Mutating a minibinder against a ribonuclease P protein

The starting design is a three-helix minibinder of 90 residues, set against the ribonuclease P protein component of Candidatus Amoebophilus.

Target sequence: MRHTFKAYERLKSEKLIQQLFEQGKMVRDLYPLRLIYLPCNKNIISHHQVLFSVPKKKVKHAVDRNAIKRKMREAYRLHKHLLISRPANPIYFLLAYVYVANDQTTNFEIIQKKVLKGIQQINNVLSRVHF

Starting binder: MDEEDEEDRERLIRLQLLPDVLVDMYDDNPEDYLDEESFEGFFSIMGSSMKELIELRKENPELAREIAEELFDEFTFFIDAFEDARRRRR

Folding the sequences together gives this model.
Amino acid sequence: MRHTFKAYERLKSEKLIQQLFEQGKMVRDLYPLRLIYLPCNKNIISHHQVLFSVPKKKVKHAVDRNAIKRKMREAYRLHKHLLISRPANPIYFLLAYVYVANDQTTNFEIIQKKVLKGIQQINNVLSRVHF
Amino acid sequence: MDEEDEEDRERLIRLQLLPDVLVDMYDDNPEDYLDEESFEGFFSIMGSSMKELIELRKENPELAREIAEELFDEFTFFIDAFEDARRRRR
Repeated sequence: MRHTFKAYERLKSEKLIQQLFEQGKMVRDLYPLRLIYLPCNKNIISHHQVLFSVPKKKVKHAVDRNAIKRKMREAYRLHKHLLISRPANPIYFLLAYVYVANDQTTNFEIIQKKVLKGIQQINNVLSRVHF
Repeated sequence: MDEEDEEDRERLIRLQLLPDVLVDMYDDNPEDYLDEESFEGFFSIMGSSMKELIELRKENPELAREIAEELFDEFTFFIDAFEDARRRRR
């Protein structure tokens, strides 16, 4: 199976971003990342939508911010298939991965571990909830 | 600390992160936000954030001031970036 990341998987809607940040839940213990997520039904979105953010006040230079974003996107692309799925009644997620450390050189292995841990924690929480 | 206090803390953390995320997204991909609906959406988000700051000011005026100053800075940056991207398109 190919691991793709298409443009329609990008969370871009300001209205949906506001909803995610107002109503979403945070996954704990993901330093240097934070993950906010909100499950939505198929009537709202038809694919998982994710944003990756590295705020300027944390990482000053654009080349460093882009490097971190690429690492987060690559890690998500490789592991997003592990998000809990319900074939008969699909649930799609709004997701925000935000880098919150000042370290501009965080390696891919650390970022991948935390991106995956975030997905696993979402699955753990939702496996206890009946849909 | 109880569950209600923990959720309030998490909501305030999310409120503090949102302006930084919006500015970063616009700066990174301004072409995605060139239309009038995107510009109006930003103002709607800022208005909702201001309503939350009014309530926060009653409970924690120092934190409300810090968040308000950050929102003002990010608002100015967002307007400039948005207008620059629109000029490049036209």

The binder's first helix makes most of the contacts. Its Arg14, Leu18 and Val21 surround the target's Phe21, while its acidic residues pair with the target's Arg28, Lys56, Lys57, Arg65 and Lys69. The following loop and second helix meet the target around Lys12, Glu14 and Gln18. All structures and binding effects here are computed, not measured. Each trial mutates the incumbent, the best design so far.

1. What happens with glutamine in place of Arg14, lysine in place of Asp27 and phenylalanine in place of Tyr33? Predicted affinity falls, and the starting design stays. The original residues hydrogen-bond to the target's backbone (Arg14 and Tyr33) or pair with its Lys56 and Arg65 (Asp27). The variant cannot be placed reliably, so the responsible mutation is unknown.

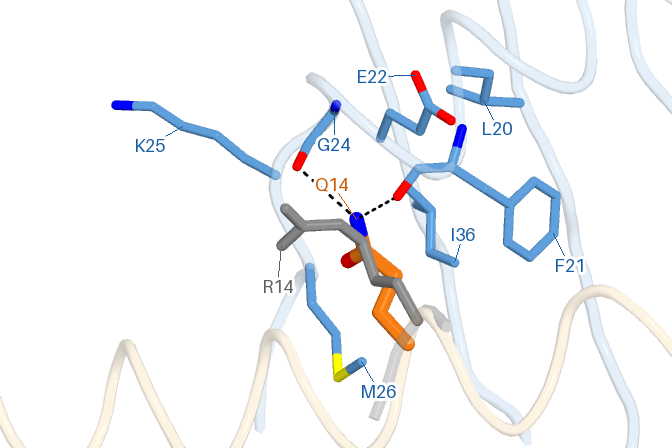
Glutamine in place of Arg14 near the target's Phe21, Glu22 and Gly24, with the old side chain gray, the new one orange and target residues blue. These views use one predicted model apiece and draw its polar contacts as dashes; the text follows the consensus of the predictions, so the two can differ.

2. How does the binder fare with tyrosine in place of Leu18 and serine in place of Leu34? The pair is predicted to improve binding and becomes the incumbent. Leucine at 18 touches only the target's Phe21, whereas tyrosine also covers Ile17 and Gln18. Ser34, in the loop, merely grazes the target's Glu14. The ring's broader contact is a plausible cause, though neither mutation is tested alone.

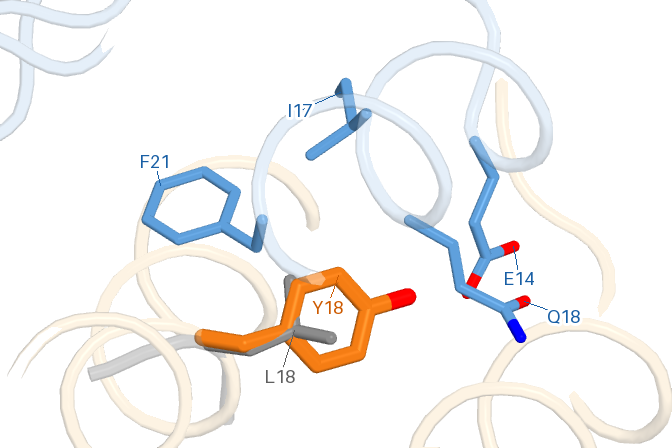
Tyrosine in place of Leu18 beside the target's Ile17, Gln18 and Phe21.

3. What follows from histidine in place of Asn29, glutamate in place of Asp32 and isoleucine in place of Ser38? Predicted affinity rises, and all three are carried forward. Loop positions 29 and 32, previously almost idle, now engage the target's Arg10: histidine by a hydrogen bond, the longer acid by a salt bridge. This may outweigh losing Ser38's hydrogen bonding to the target's Glu14, which the binder's Tyr18 now reaches.

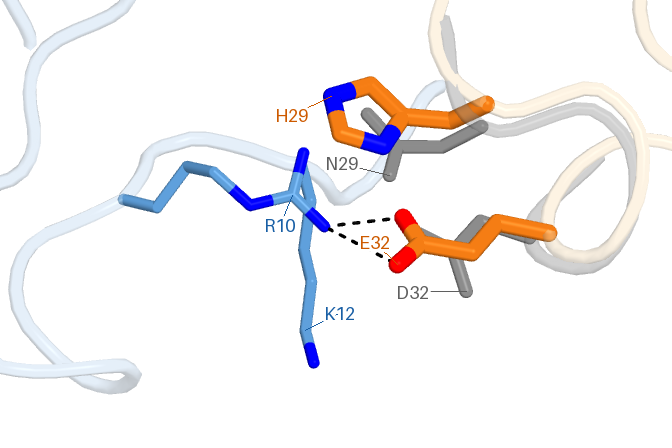
Histidine in place of Asn29 and glutamate in place of Asp32, with the target's Arg10 and Lys12.

4. What about aspartate in place of Tyr33 and isoleucine in place of Glu74? Together they are predicted to impair binding and are dropped. Tyr33 lies against the target's Lys12 and hydrogen-bonds to its backbone; aspartate instead brings negative charge near the target's Glu14. In the third helix, isoleucine forfeits the salt bridge to the target's Lys57. Either change could contribute.

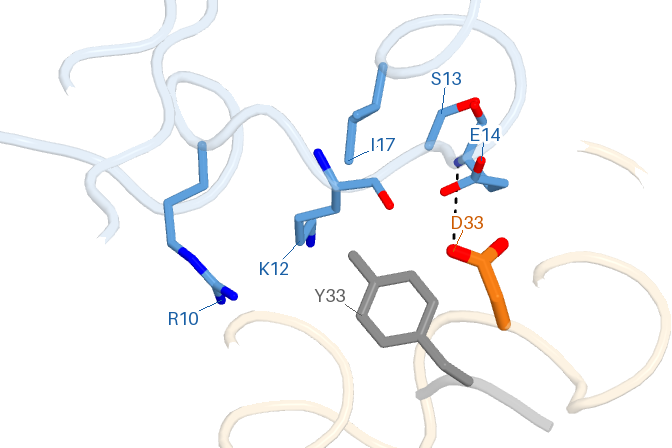
Aspartate in place of Tyr33 near the target's Lys12 and Glu14.

5. How does binding respond to threonine in place of Glu6, serine in place of Tyr18 and glutamine in place of Glu32? Predicted affinity falls sharply, and the incumbent stands. No dependable pose emerges, but the mutations remove both the ring beside the target's Phe21 and the charges paired with its Arg28 and Arg10.

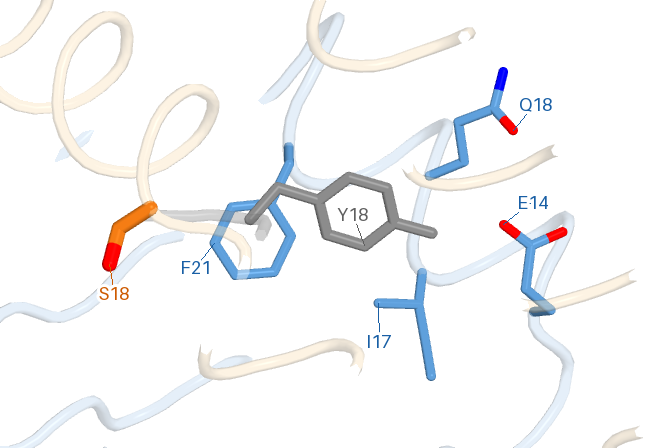
Serine in place of Tyr18, laid onto the earlier pose beside the target's Ile17, Gln18 and Phe21.

6. What does tyrosine in place of Leu17 do? It is predicted to be damaging, so leucine stays. Tyrosine keeps this first-helix position's contacts with the target's Phe21 and Arg34, adds Val100 and hydrogen-bonds to Arg34. The contacts do not explain the loss, a reminder that touching more need not help.

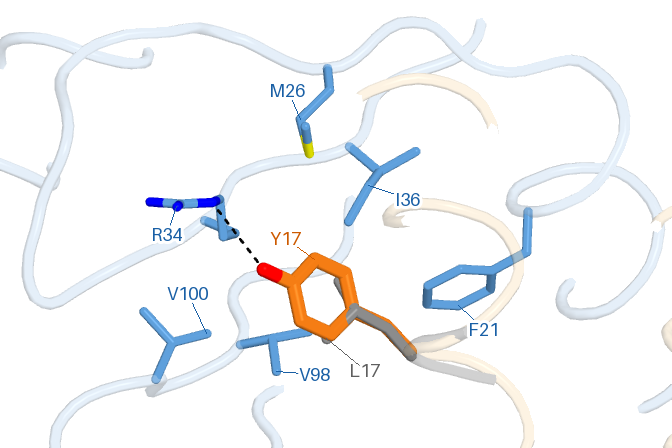
Tyrosine in place of Leu17 among the target's Phe21, Arg34 and Val100.

7. What comes of aspartate in place of Glu10 and arginine in place of Glu74? The pair is predicted to be tolerated, with no gain to carry forward. The shorter acid still touches the target's Met26 and pairs with its Arg28. Arg74 rests against the target's Lys57 despite their like charges, suggesting that the former salt bridge there matters little.

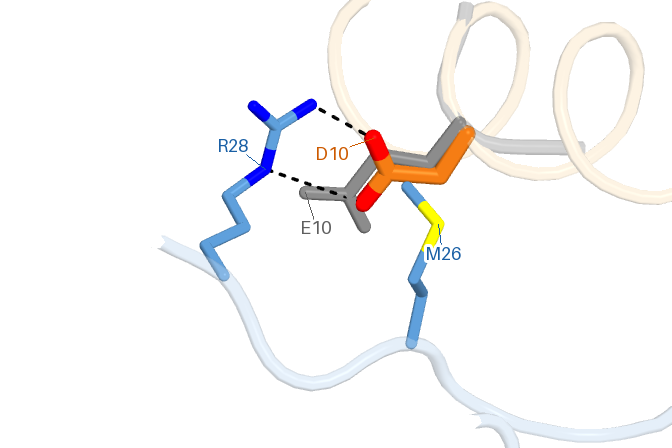
Aspartate in place of Glu10 with the target's Met26 and Arg28.

8. What happens with lysine in place of Arg14, tryptophan in place of Tyr18 and glutamate in place of Met25? They are predicted to impair binding severely and are discarded. The original residues cover the target's Phe21 and Ile17, a greasy patch where a bulkier ring or a new acid may fit poorly. With the pose uncertain, that remains conjecture.

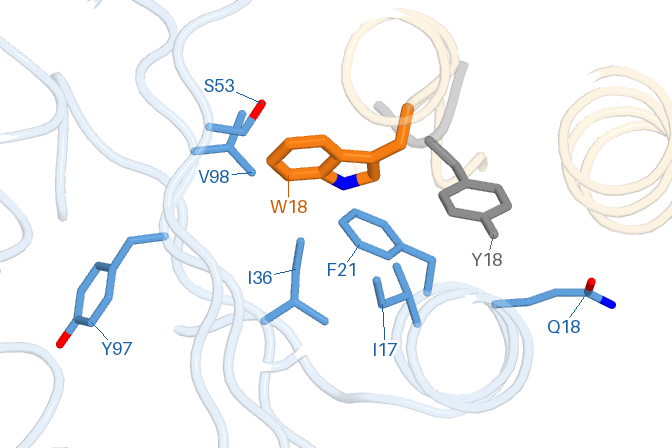
Tryptophan in place of Tyr18, laid onto the earlier pose near the target's Ile17, Phe21 and Ile36.

9. What does aspartate in place of Tyr33 do alone? Predicted affinity falls steeply, so tyrosine remains. Aspartate only brushes the target's Lys12 and Glu14, apparently too short to replace the ring's packing and backbone hydrogen bond. The contacts do not reveal why trial 4, which includes this mutation, suffers less.

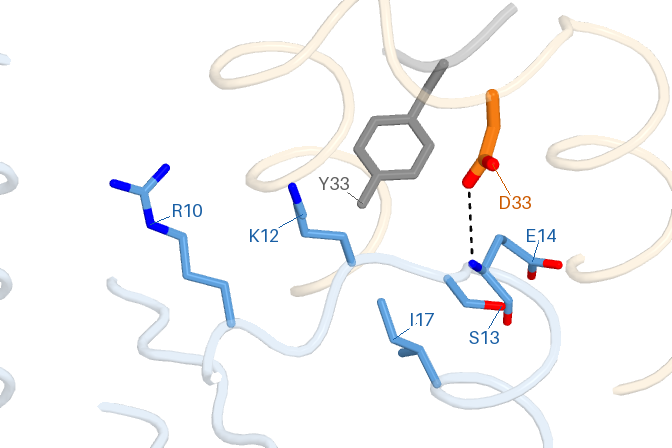
Aspartate in place of Tyr33 with the target's Lys12, Ser13 and Glu14.

10. How about glutamine in place of Glu10 and alanine in place of Tyr33? The combination is predicted to be damaging and is set aside. Glutamine still touches the target's Met26 but cannot form a salt bridge with Arg28. Alanine loses hold of the target's Lys12, which trial 9 makes the likelier cause.

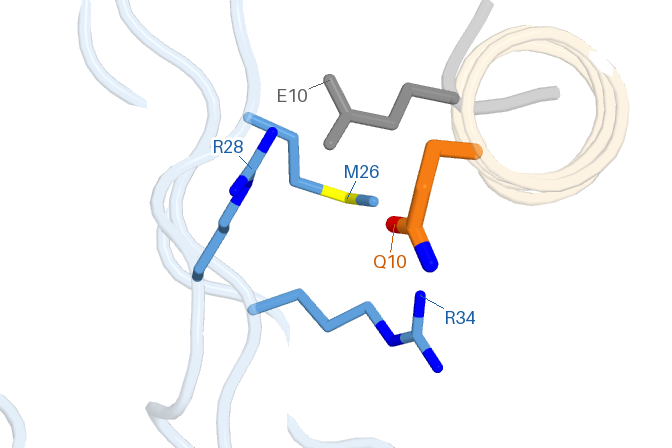
Glutamine in place of Glu10 near the target's Met26 and Arg28.

11. What results from histidine in place of Leu22, lysine in place of Ser48 and tryptophan in place of Asp84? Predicted affinity falls a long way, and the incumbent holds. The binder adopts a different pose. Position 22, once grazing the target's Glu14, now hydrogen-bonds to its Asn66, while position 48 loses its bond to the target's Glu22. Position 84 remains marginal, and no single mutation can be blamed.

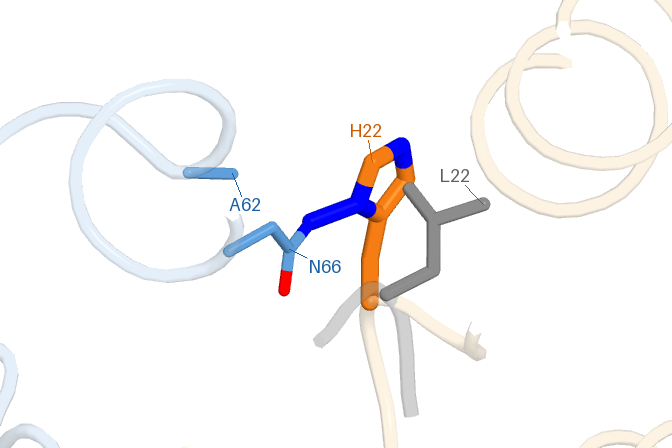
Histidine in place of Leu22 near the target's Ala62 and Asn66, with the old binder laid onto the new pose.

12. What is the effect of histidine in place of Arg14? Predicted affinity is about level, and arginine is retained. Histidine still hydrogen-bonds to the backbone of the target's Phe21 and Gly24, though no longer Glu22, and still touches Phe21 and Ile36. Reaching that backbone may matter more than carrying a full positive charge.

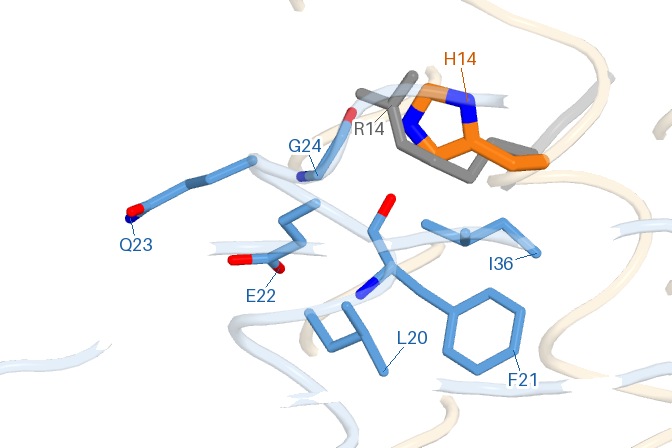
Histidine in place of Arg14 beside the target's Phe21, Gly24 and Ile36.

13. What follows from glutamate in place of Ile13, tryptophan in place of Tyr18 and glutamate in place of Met25? They are predicted to be highly damaging, and none is kept. Ile13 lies against the target's Met26 and Arg34, but the variant's contacts cannot be modelled with confidence. Suspicion falls on Trp18 and Glu25, both shared with trial 8.

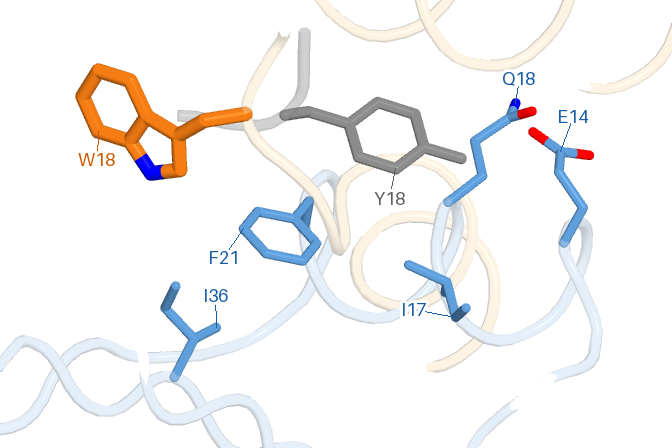
Tryptophan in place of Tyr18, laid onto the earlier pose by the target's Glu14, Ile17 and Phe21.

14. What does glutamine in place of Glu74 change? It is predicted to be tolerated but does not displace the incumbent. The salt bridge to the target's Lys57 dwindles to a glancing contact, so this charge pair appears dispensable, as trial 7 suggests.

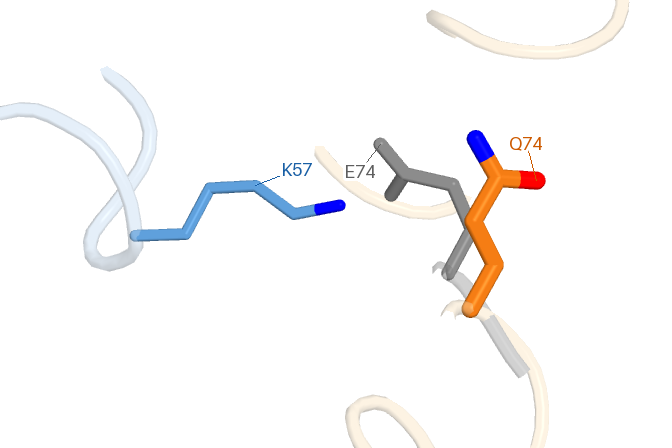
Glutamine in place of Glu74 beside the target's Lys57.

15. What happens with tyrosine in place of Asp24, tyrosine in place of Glu74 and aspartate in place of Arg88? They are predicted to impair binding greatly and are rejected. No reliable pose remains. Arg88 sits near the target's like-charged Lys56, and Glu74 seems expendable. The main suspect is the loss of Asp24, whose compact carboxylate hydrogen-bonds to the target's Ser53 and Val54 backbone and pairs with its Lys69.

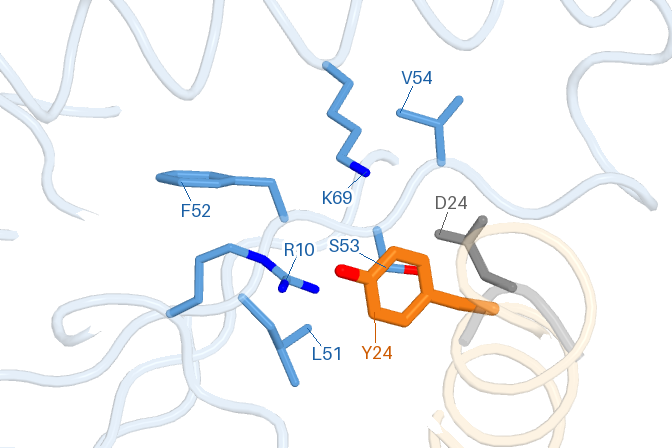
Tyrosine in place of Asp24 among the target's Ser53, Val54 and Lys69.

16. How does threonine in place of Glu10 fare? It is predicted to be advantageous and joins the incumbent. Threonine keeps contact with the target's Met26, although the salt bridges from binder positions 6 and 10 to its Arg28 vanish. Elsewhere, the binder's Tyr33, Ser44 and Ser48 settle against the target's Glu14, Gln18 and Glu22, respectively. The gain may come from this reseating, since the local contacts do not explain it.

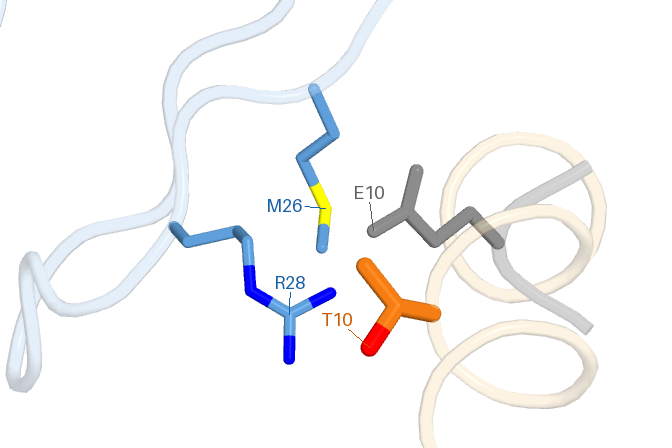
Threonine in place of Glu10 with the target's Met26 and Arg28.

17. What about tryptophan in place of Arg14 and phenylalanine in place of Tyr18? Predicted affinity falls, leaving the incumbent unchanged. Tryptophan spreads onto the target's Met26, Arg34, Leu35 and Val98 but gives up arginine's backbone hydrogen bonds. Phenylalanine preserves tyrosine's packing without its bond to the target's Glu14. Extra nonpolar contact seems not to repay the lost polar ones.

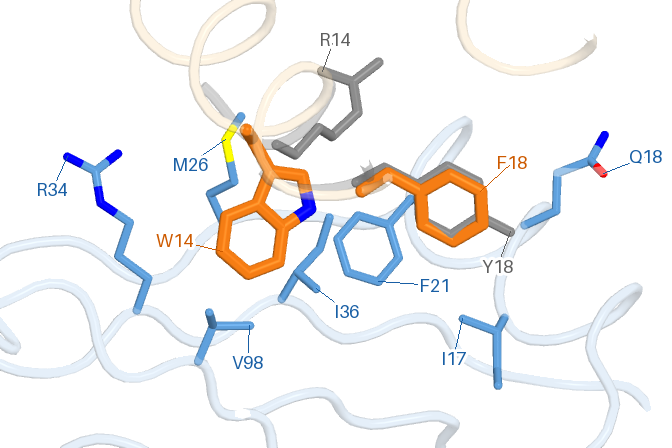
Tryptophan in place of Arg14 and phenylalanine in place of Tyr18 around the target's Phe21, Met26 and Ile36.

18. What comes of glutamate in place of Ile13, serine in place of Glu37 and glutamate in place of Asp84? The set is predicted to improve binding and is adopted. Glu13 keeps isoleucine's contact with the target's Met26 and adds a salt bridge to its Arg34. Ser37 replaces an acid near the target's Glu14 with a hydrogen-bond donor, while the binder's Tyr18 loses its own bond there. Position 84 has no lasting contact either way, so the other mutations are the likelier contributors.

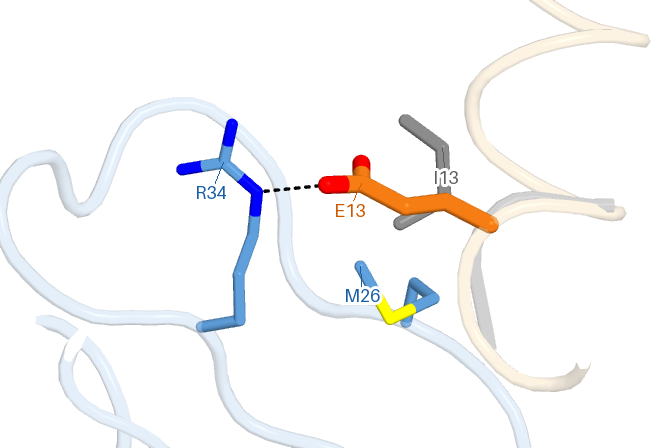
Glutamate in place of Ile13 against the target's Met26 and Arg34.

The design from trial 18 is the best overall, with a confidently modelled interface and predicted binding far better than at the start.

Final binder: MDEEDEEDRTRLERLQLYPDVLVDMYDDHPEEYSDESIFEGFFSIMGSSMKELIELRKENPELAREIAEELFDEFTFFIDAFEEARRRRR

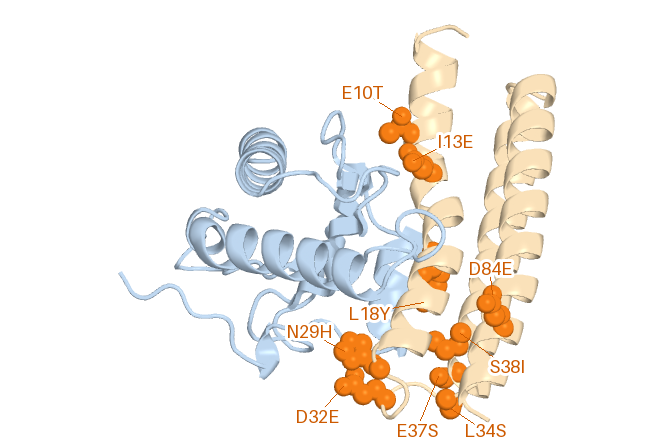
The final complex, with the target pale blue, the binder pale orange and side chains that differ from the start as orange spheres.

The predictions favor a first helix that covers the target's Phe21 and Ile17, with tyrosine at binder position 18, leucine at 17, and the nonpolar Val21 and Met25. Position 14 suits arginine or histidine, which reach the target's backbone, and Asp24 fits the polar site at the target's Ser53, Val54 and Lys69. In the loop, Tyr33 against the target's Lys12 has direct support. Threonine is preferred over glutamate at binder position 10.

With support only from combined mutations, the predictions also favor the binder's His29 and Glu32 facing the target's Arg10, Glu13 facing its Arg34, and Ser37 facing its Glu14. The binder's salt bridge to the target's Lys57 appears optional. They disfavor tyrosine at binder position 17, short side chains at 33, tryptophan at 18 together with glutamate at 25, and probably any trade of the hydrogen bonds at 14 or 24 for bulk.